A leucine in a loop stands out on this target, a DUF6950 domain-containing protein from Alphaproteobacteria: a glutamine, an arginine and a phenylalanine of the starting minibinder all gather around it. The structures and effects described here come from computation, not from experiment.

The target's sequence is MAEISAALKQYLSSMSDRRWAPGAMDCGVFMADWVRMVCGRDPIADVRGTYDTERQFLRILRREGGFERSCAARLAAAGYVATETPAAGDLAIVLAPYAVRRAKLQRRPTGAICINERLRAVMTSDLGVVIAGNAALPLLGAFTHG

The 82-residue binder starts as MEDFDEEMEDYDEEERELVREILERLREDMEDILRKDGFSDEDIERAFIQDARFMLSFLKLAGPSYRKAVIKEIKDSFLGES

Predicted complex (target, then binder):
Amino acid sequence: MAEISAALKQYLSSMSDRRWAPGAMDCGVFMADWVRMVCGRDPIADVRGTYDTERQFLRILRREGGFERSCAARLAAAGYVATETPAAGDLAIVLAPYAVRRAKLQRRPTGAICINERLRAVMTSDLGVVIAGNAALPLLGAFTHG
Amino acid sequence: MEDFDEEMEDYDEEERELVREILERLREDMEDILRKDGFSDEDIERAFIQDARFMLSFLKLAGPSYRKAVIKEIKDSFLGES
Repeated sequence: MAEISAALKQYLSSMSDRRWAPGAMDCGVFMADWVRMVCGRDPIADVRGTYDTERQFLRILRREGGFERSCAARLAAAGYVATETPAAGDLAIVLAPYAVRRAKLQRRPTGAICINERLRAVMTSDLGVVIAGNAALPLLGAFTHG
Repeated sequence: MEDFDEEMEDYDEEERELVREILERLREDMEDILRKDGFSDEDIERAFIQDARFMLSFLKLAGPSYRKAVIKEIKDSFLGES
């Protein structure tokens, strides 16, 4: 576990200057690059390099039944299984804020990497990688590599 | 905290007080958790600033008309009003 934590810190450090650019760096690519470091498999190999707009990204997700279903299927194909006890380096889907509508904060399912049981890292469109806890990012599901 | 005073210049006194309370709690939680995981003080500060700017970006989107309500929603969520 110490090796995974050190690798994760290095990965997150390498991401500190990355900016959101669909197909090059988005929440899908953020998760997939880490999965490739963990197990050597690229869960988005078939679509990597095939899109460069948010509209194209959303069309892929729509075709696959939405973000949650797409992530679960692709992670399973890479050897991940669901977990109730996320740990450092595990993957998560969280309900992250992305907009405000009148007086209400709007949230959507978003890919994340677990720092530990309480904190997750998410790639955001405006600010790069943000680290936040369970209250700010309610957990929808988590996956560990078995 | 002083890093964000300019970004909140047009907030009223209640809004500023609520945001400062949230930011103080956020910093305390980040430091406690990340230091135990071996993150440096520099990394912890960077993470806190990014998390704070993320939250403030939604208050900016809310605008003067709705900002106070969004601040209260965030406070209720973060300060254990679950």

That leucine is the target's L127, which faces the binder's second helix, as does the target strand from P97 to V100. The binder's first helix lies against the target's L119 and I131, and its third reaches the target's A103, L105 and A136. Each trial makes one or more swaps in the current lead, at first the starting design.

Would D51E leave the binder's predicted hold on the target any different? Yes, much stronger. In the second helix, the binder's D51 rests against the target's V130, whereas E51 reaches A132. The binder's Q50 also gains a hydrogen bond to the backbone of the target's V129. Glutamate keeps the charge and adds a carbon, so the extra reach probably lets the helix settle better along this strand. D51E is carried forward.

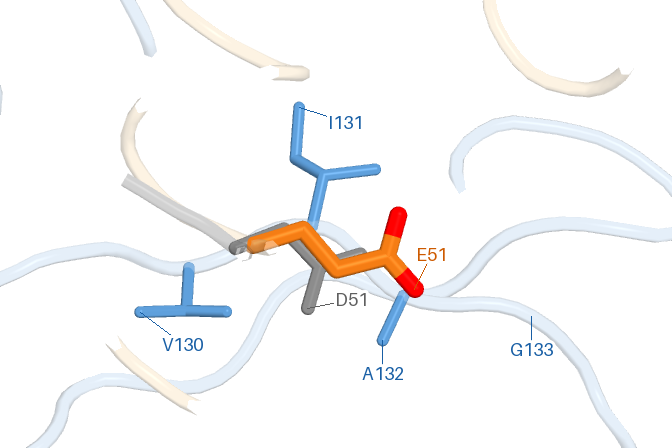
D51E beside the target's V130, I131 and A132, with the old side chain in gray, the new one in orange and target residues in blue. Only one of the repeated predictions is pictured each time, with dashes for its possible hydrogen bonds; the text goes by what most predictions agree on, which may be fewer bonds.

Does D43E make the binder stickier in the model? No, about equally sticky. The binder's D43, in the second helix, has no lasting contact. The longer E43 forms a salt bridge with the target's K9, but the binder's D37 loses its backbone hydrogen bond to that lysine. One interaction seems to replace the other, and the current lead stays.

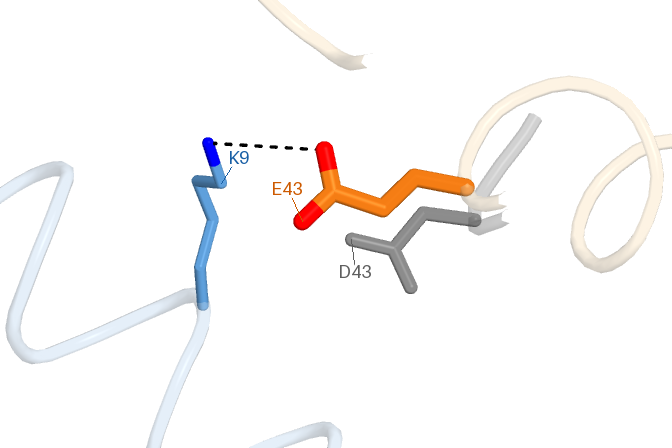
D43E near the target's K9.

Is F58Y/A62F/E73I/F78I predicted to make a better or a worse binder? A far worse one. In the current lead, F58 lies across the target's P97 to V100 and L105, while A62 grazes the target's V100. In the third helix, the binder's E73 hydrogen-bonds to the backbone of the target's L105, and F78 rests on the target's A136. The variant has no reliable placement, so its contacts cannot be read and no single swap can be blamed. All are dropped.

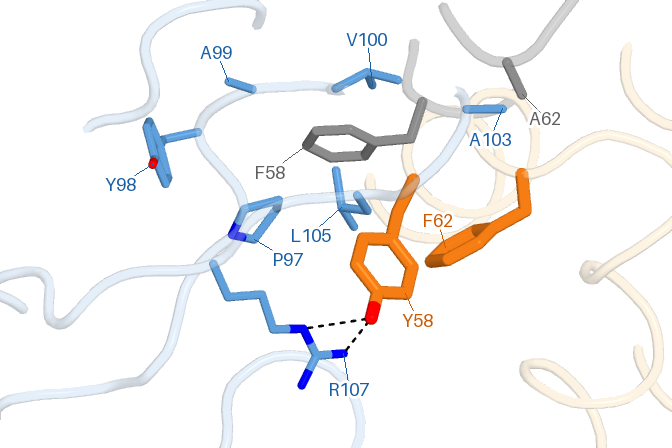
F58Y and A62F by the target's P97 to V100 and L105.

How does I33E/Q50M/F54L/Y66W affect the computed favourability of binding? It goes down sharply. The swaps disturb every helix: I33 leans on the target's R118 and L119, Q50 bonds to its backbone at L127 and V129, F54 nestles among its P97, T124, L127 and V130, and Y66 meets its R102 and A103. Again the model cannot place the variant with confidence. Lost packing and lost hydrogen bonds are both plausible causes, and the current lead stands.

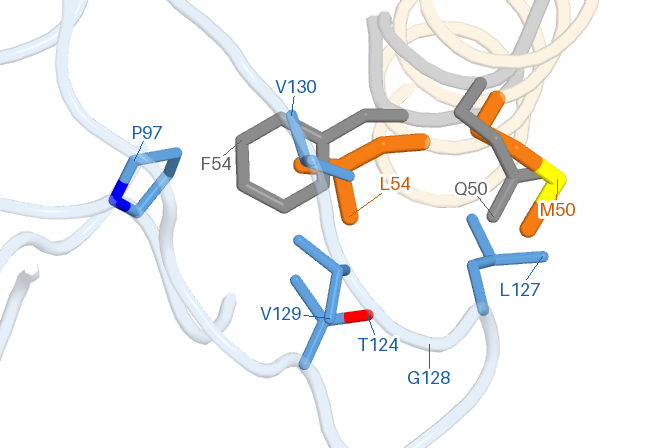
F54L and Q50M near the target's P97, T124, L127 and V130.

Would F58I alone change how tightly the binder is expected to hold? Yes, it holds far more weakly. The binder's F58 spreads its ring over the target's P97, Y98, A99, V100 and L105, and with I58 no trustworthy docking emerges. Isoleucine is hydrophobic too, but shorter and branched near the backbone, so this patch apparently needs a broad, flat shape as well as greasiness. F58 stays.

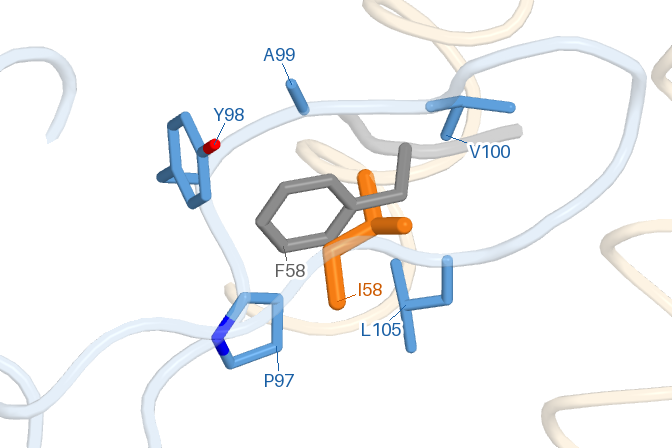
F58I against the target's P97, Y98, A99, V100 and L105.

Is the modelled binder stickier with D37F? No, far less sticky. At the end of the first helix, the binder's D37 hydrogen-bonds to the target's N116 and, through its backbone, to K9. F37 instead presses on the target's S5, L8, K9, A88 and I115, and the binder's L34 reaches the target's I131. Yet the binder's I33, F39 and Q50 lose touch with the target's R118, I115 and V129, respectively. The ring likely displaces its neighbours while sacrificing polar bonds, and it is not kept.

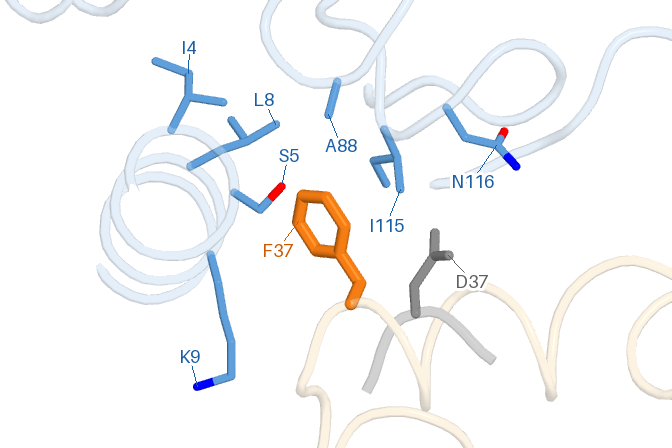
D37F among the target's S5, L8, K9, I115 and N116.

Should we expect L34Y to give a better or a worse binder? A much worse one. The binder's L34, in the first helix, sits on the target's L119, and Y34 adds I131. The binder's D43 replaces D37 as a partner of the target's K9, while its Q50 and R53 let go of the target's V129 and L127. A bulky ring with a polar tip may wedge the second helix out of position. L34 remains.

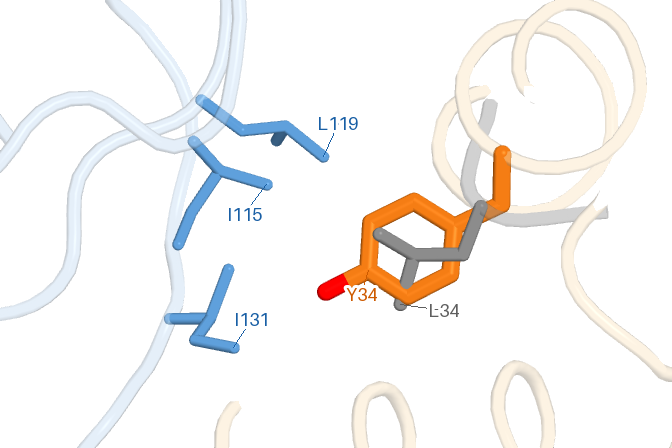
L34Y beside the target's I115, L119 and I131.

What does Y66A do to the predicted favourability of binding? It leaves it essentially unaffected. In the third helix, the binder's Y66 lies against the target's loop residues R102 and A103, and A66 keeps only A103. The ring's contact with the arginine therefore seems to contribute little. The current lead is unchanged.

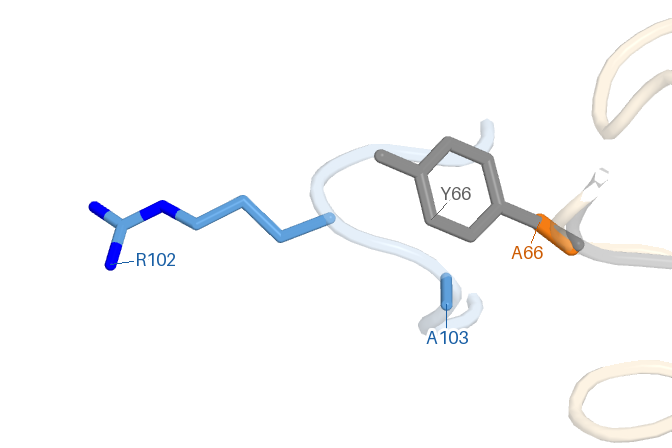
Y66A next to the target's R102 and A103.

Would F78S alter the modelled strength of binding? Yes, it weakens it. Near the end of the third helix, the binder's F78 covers the target's A136, whereas S78 only brushes A135. The binder's S77 loses its hydrogen bond to the target's R107, and its Q50 and R53 part from the target's V129 and L127. The large nonpolar ring may steady the binder well beyond its own contact, and it is retained.

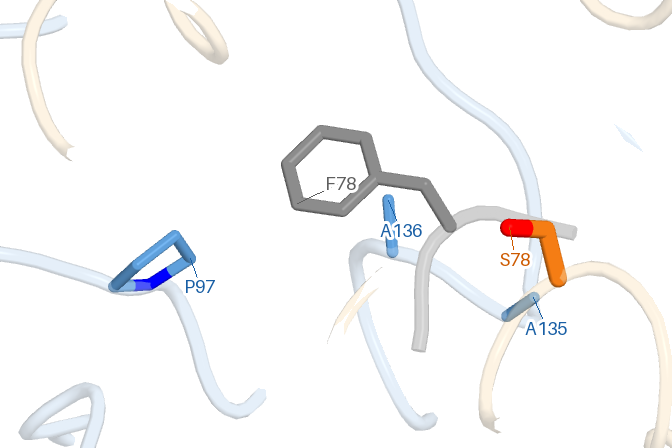
F78S near the target's P97, A135 and A136.

Does D29L raise the binder's predicted stickiness? Yes, it is stickier. The binder's D29, in the first helix, has no persistent partner, and L29 just skims the target's R118. Elsewhere, the binder's D37, R46 and L61 gain packing against the target's N116, S16 and A99, respectively. So faint a direct contact hardly explains the gain; leucine's greater liking for helices may help the binder seat itself. D29L joins D51E in the current lead.

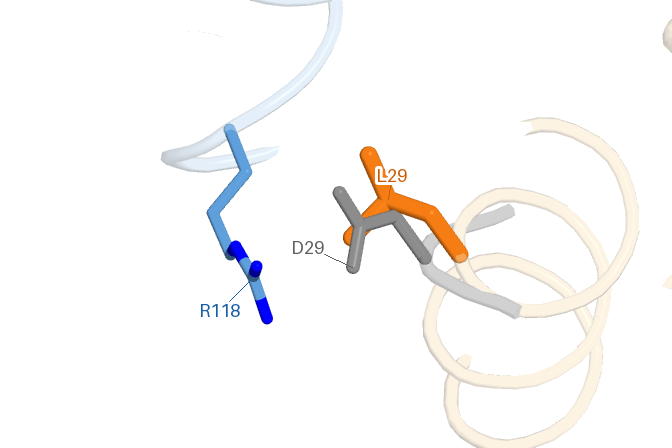
D29L beside the target's R118.

Does the model make V70S a better or a worse binder? A worse one. Both V70 and S70, in the binder's third helix, touch the target's A103. With serine, however, the binder's L61 loses the target's A99 and V100. Valine's nonpolar bulk probably supports the neighbouring helix against that strand, so V70 stays.

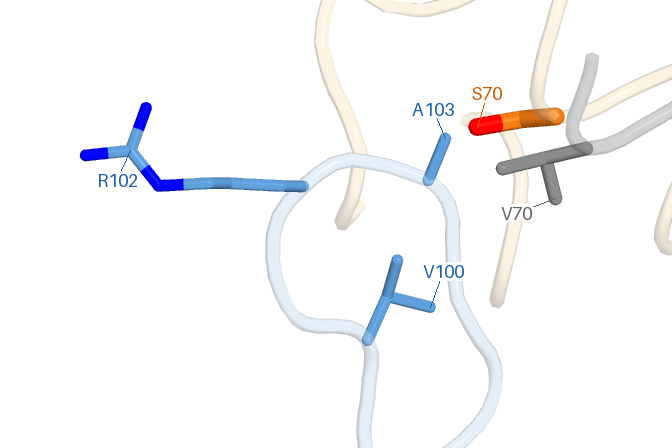
V70S by the target's V100, R102 and A103.

How does the computed favourability of binding respond to E81D? It is about the same. This position lies in the binder's tail, where neither acid makes lasting contact with the target. Shortening the side chain preserves its charge and removes nothing from the interface. The current lead carries on as it is.

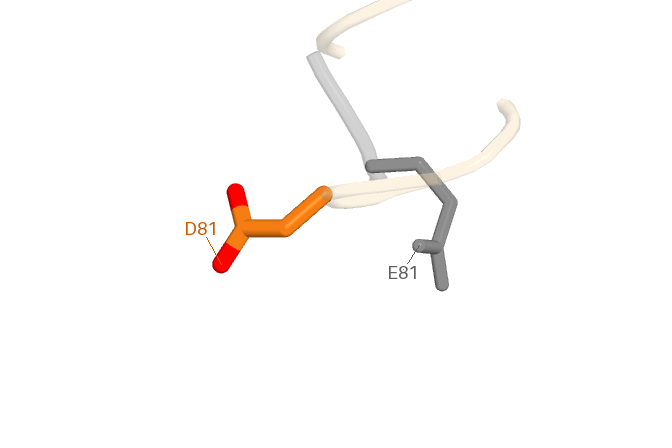
E81D, with no target residue near enough to be drawn.

Would F54Y/Y66A/S77L/F78A make any difference to predicted binding? Yes, it becomes far weaker. The binder's Y54 keeps the packing of F54 and adds a hydrogen bond to the backbone of the target's P97, while A66 still meets the target's A103. But L77 gives up the hydrogen bonds S77 makes with the target's R107 and A136, and A78 loses its footing. The binder's R46, Q50 and R53 also shed contacts. Y66A alone is neutral and F78S is harmful, which casts suspicion on the end of the third helix without clearing F54Y. None is adopted.

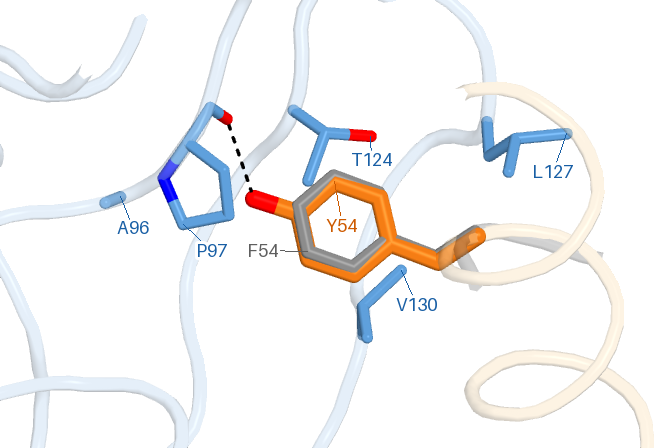
F54Y among the target's P97, T124, L127 and V130.

Is the binder expected to be stickier with D37A/F39Y/E51K/E73I? No, much less sticky. In the current lead, D37 bonds to the target's K9 and N116, the loop residue F39 leans on its K9 and I115, E51 meets its A132, and E73 bonds to its L105 backbone. Afterwards the binder shifts: A37, Y39 and K51 find no stable partners, and I73 merely grazes the target's I131. The binder's M30 also leaves the target's L119 and I131. Too many anchors change to single one out, and the set is discarded.

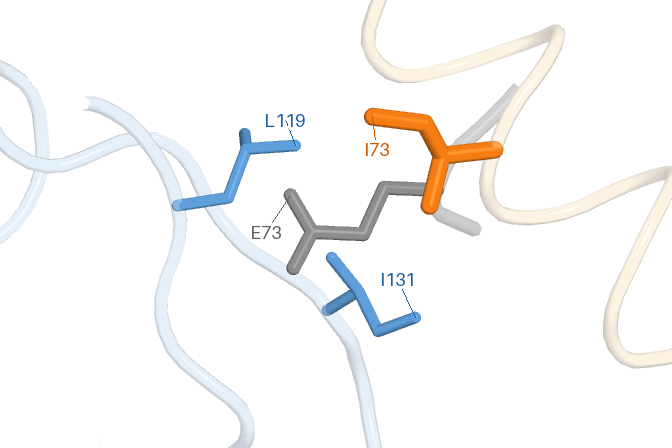
E73I near the target's L119 and I131, with the old binder laid onto the new pose.

Would you predict a better or a worse binder from D32E? Neither; it stays comparable. The binder's D32, in the first helix, has no regular contact, and E32 only just reaches the target's R118. The charges are complementary, but so glancing an encounter seems to be worth little. The current lead keeps D32.

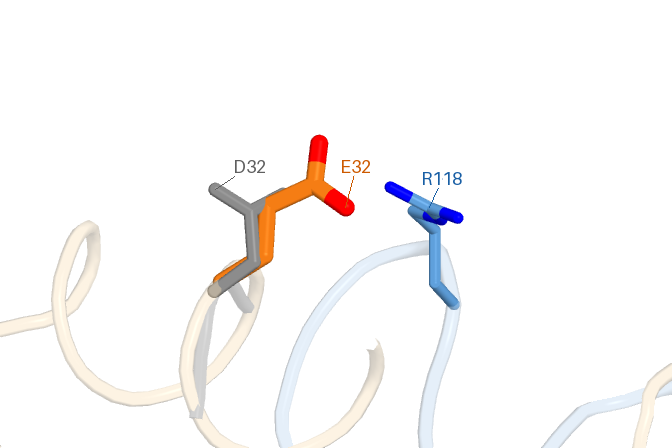
D32E near the target's R118.

How is the modelled favourability of binding affected by Q50K/R53L/Y66Q/E81D? It goes up. Like Q50, the binder's K50 bonds to the backbone of the target's L127, but it trades V129 for S16, its long amine-tipped chain linking a target loop and helix. L53 replaces arginine with a nonpolar partner for the target's L127, and Q66 adds a hydrogen bond to the backbone of the target's A103. D81 stays out of contact, while the binder's D37 and L61 lose a little packing. E81D alone is neutral, so the gain probably lies among the other swaps, though none is isolated. All are carried forward.

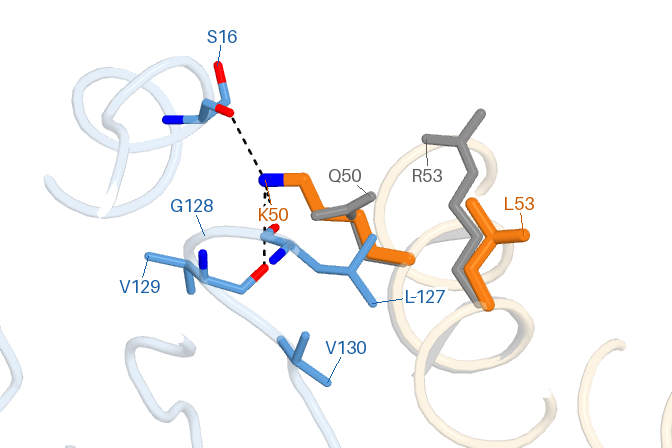
Q50K and R53L beside the target's S16, L127, V129 and V130.

The best design overall combines D29L/Q50K/E51/L53/Q66/D81, that is, D51E and D29L followed by Q50K/R53L/Y66Q/E81D. It is predicted to bind far better than the start, with a confidently modelled interface.

Its sequence is MEDFDEEMEDYDEEERELVREILERLRELMEDILRKDGFSDEDIERAFIKEALFMLSFLKLAGPSQRKAVIKEIKDSFLGDS

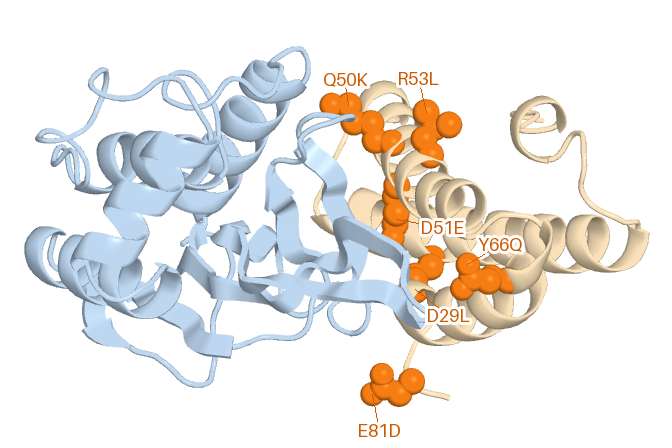
The whole final complex, with the target in pale blue, the binder in pale orange and side chains that differ from the start as orange spheres.

The predictions favor a binder centred on its second helix, with F58 flat against the target's P97 to V100 and E51 long enough to reach the target's A132. Beside them, the binder's F54 and L53 pack around the target's L127 while K50 bonds to target backbone, although these positions are only tested in combination. In the first helix, the model prefers leucine at 29 and 34 and a small polar D37 facing the target's K9 and N116. In the third, it prefers nonpolar V70 and F78, with E73 and S77 supplying hydrogen bonds. Binder positions 32, 43, 66 and 81 tolerate the swaps tried. What the predictions discourage is forcing rings into positions 34 and 37, giving up the ring at 58, or shrinking 70 or 78 to serine. A new contact appears to count for little when it costs the binder those it already has.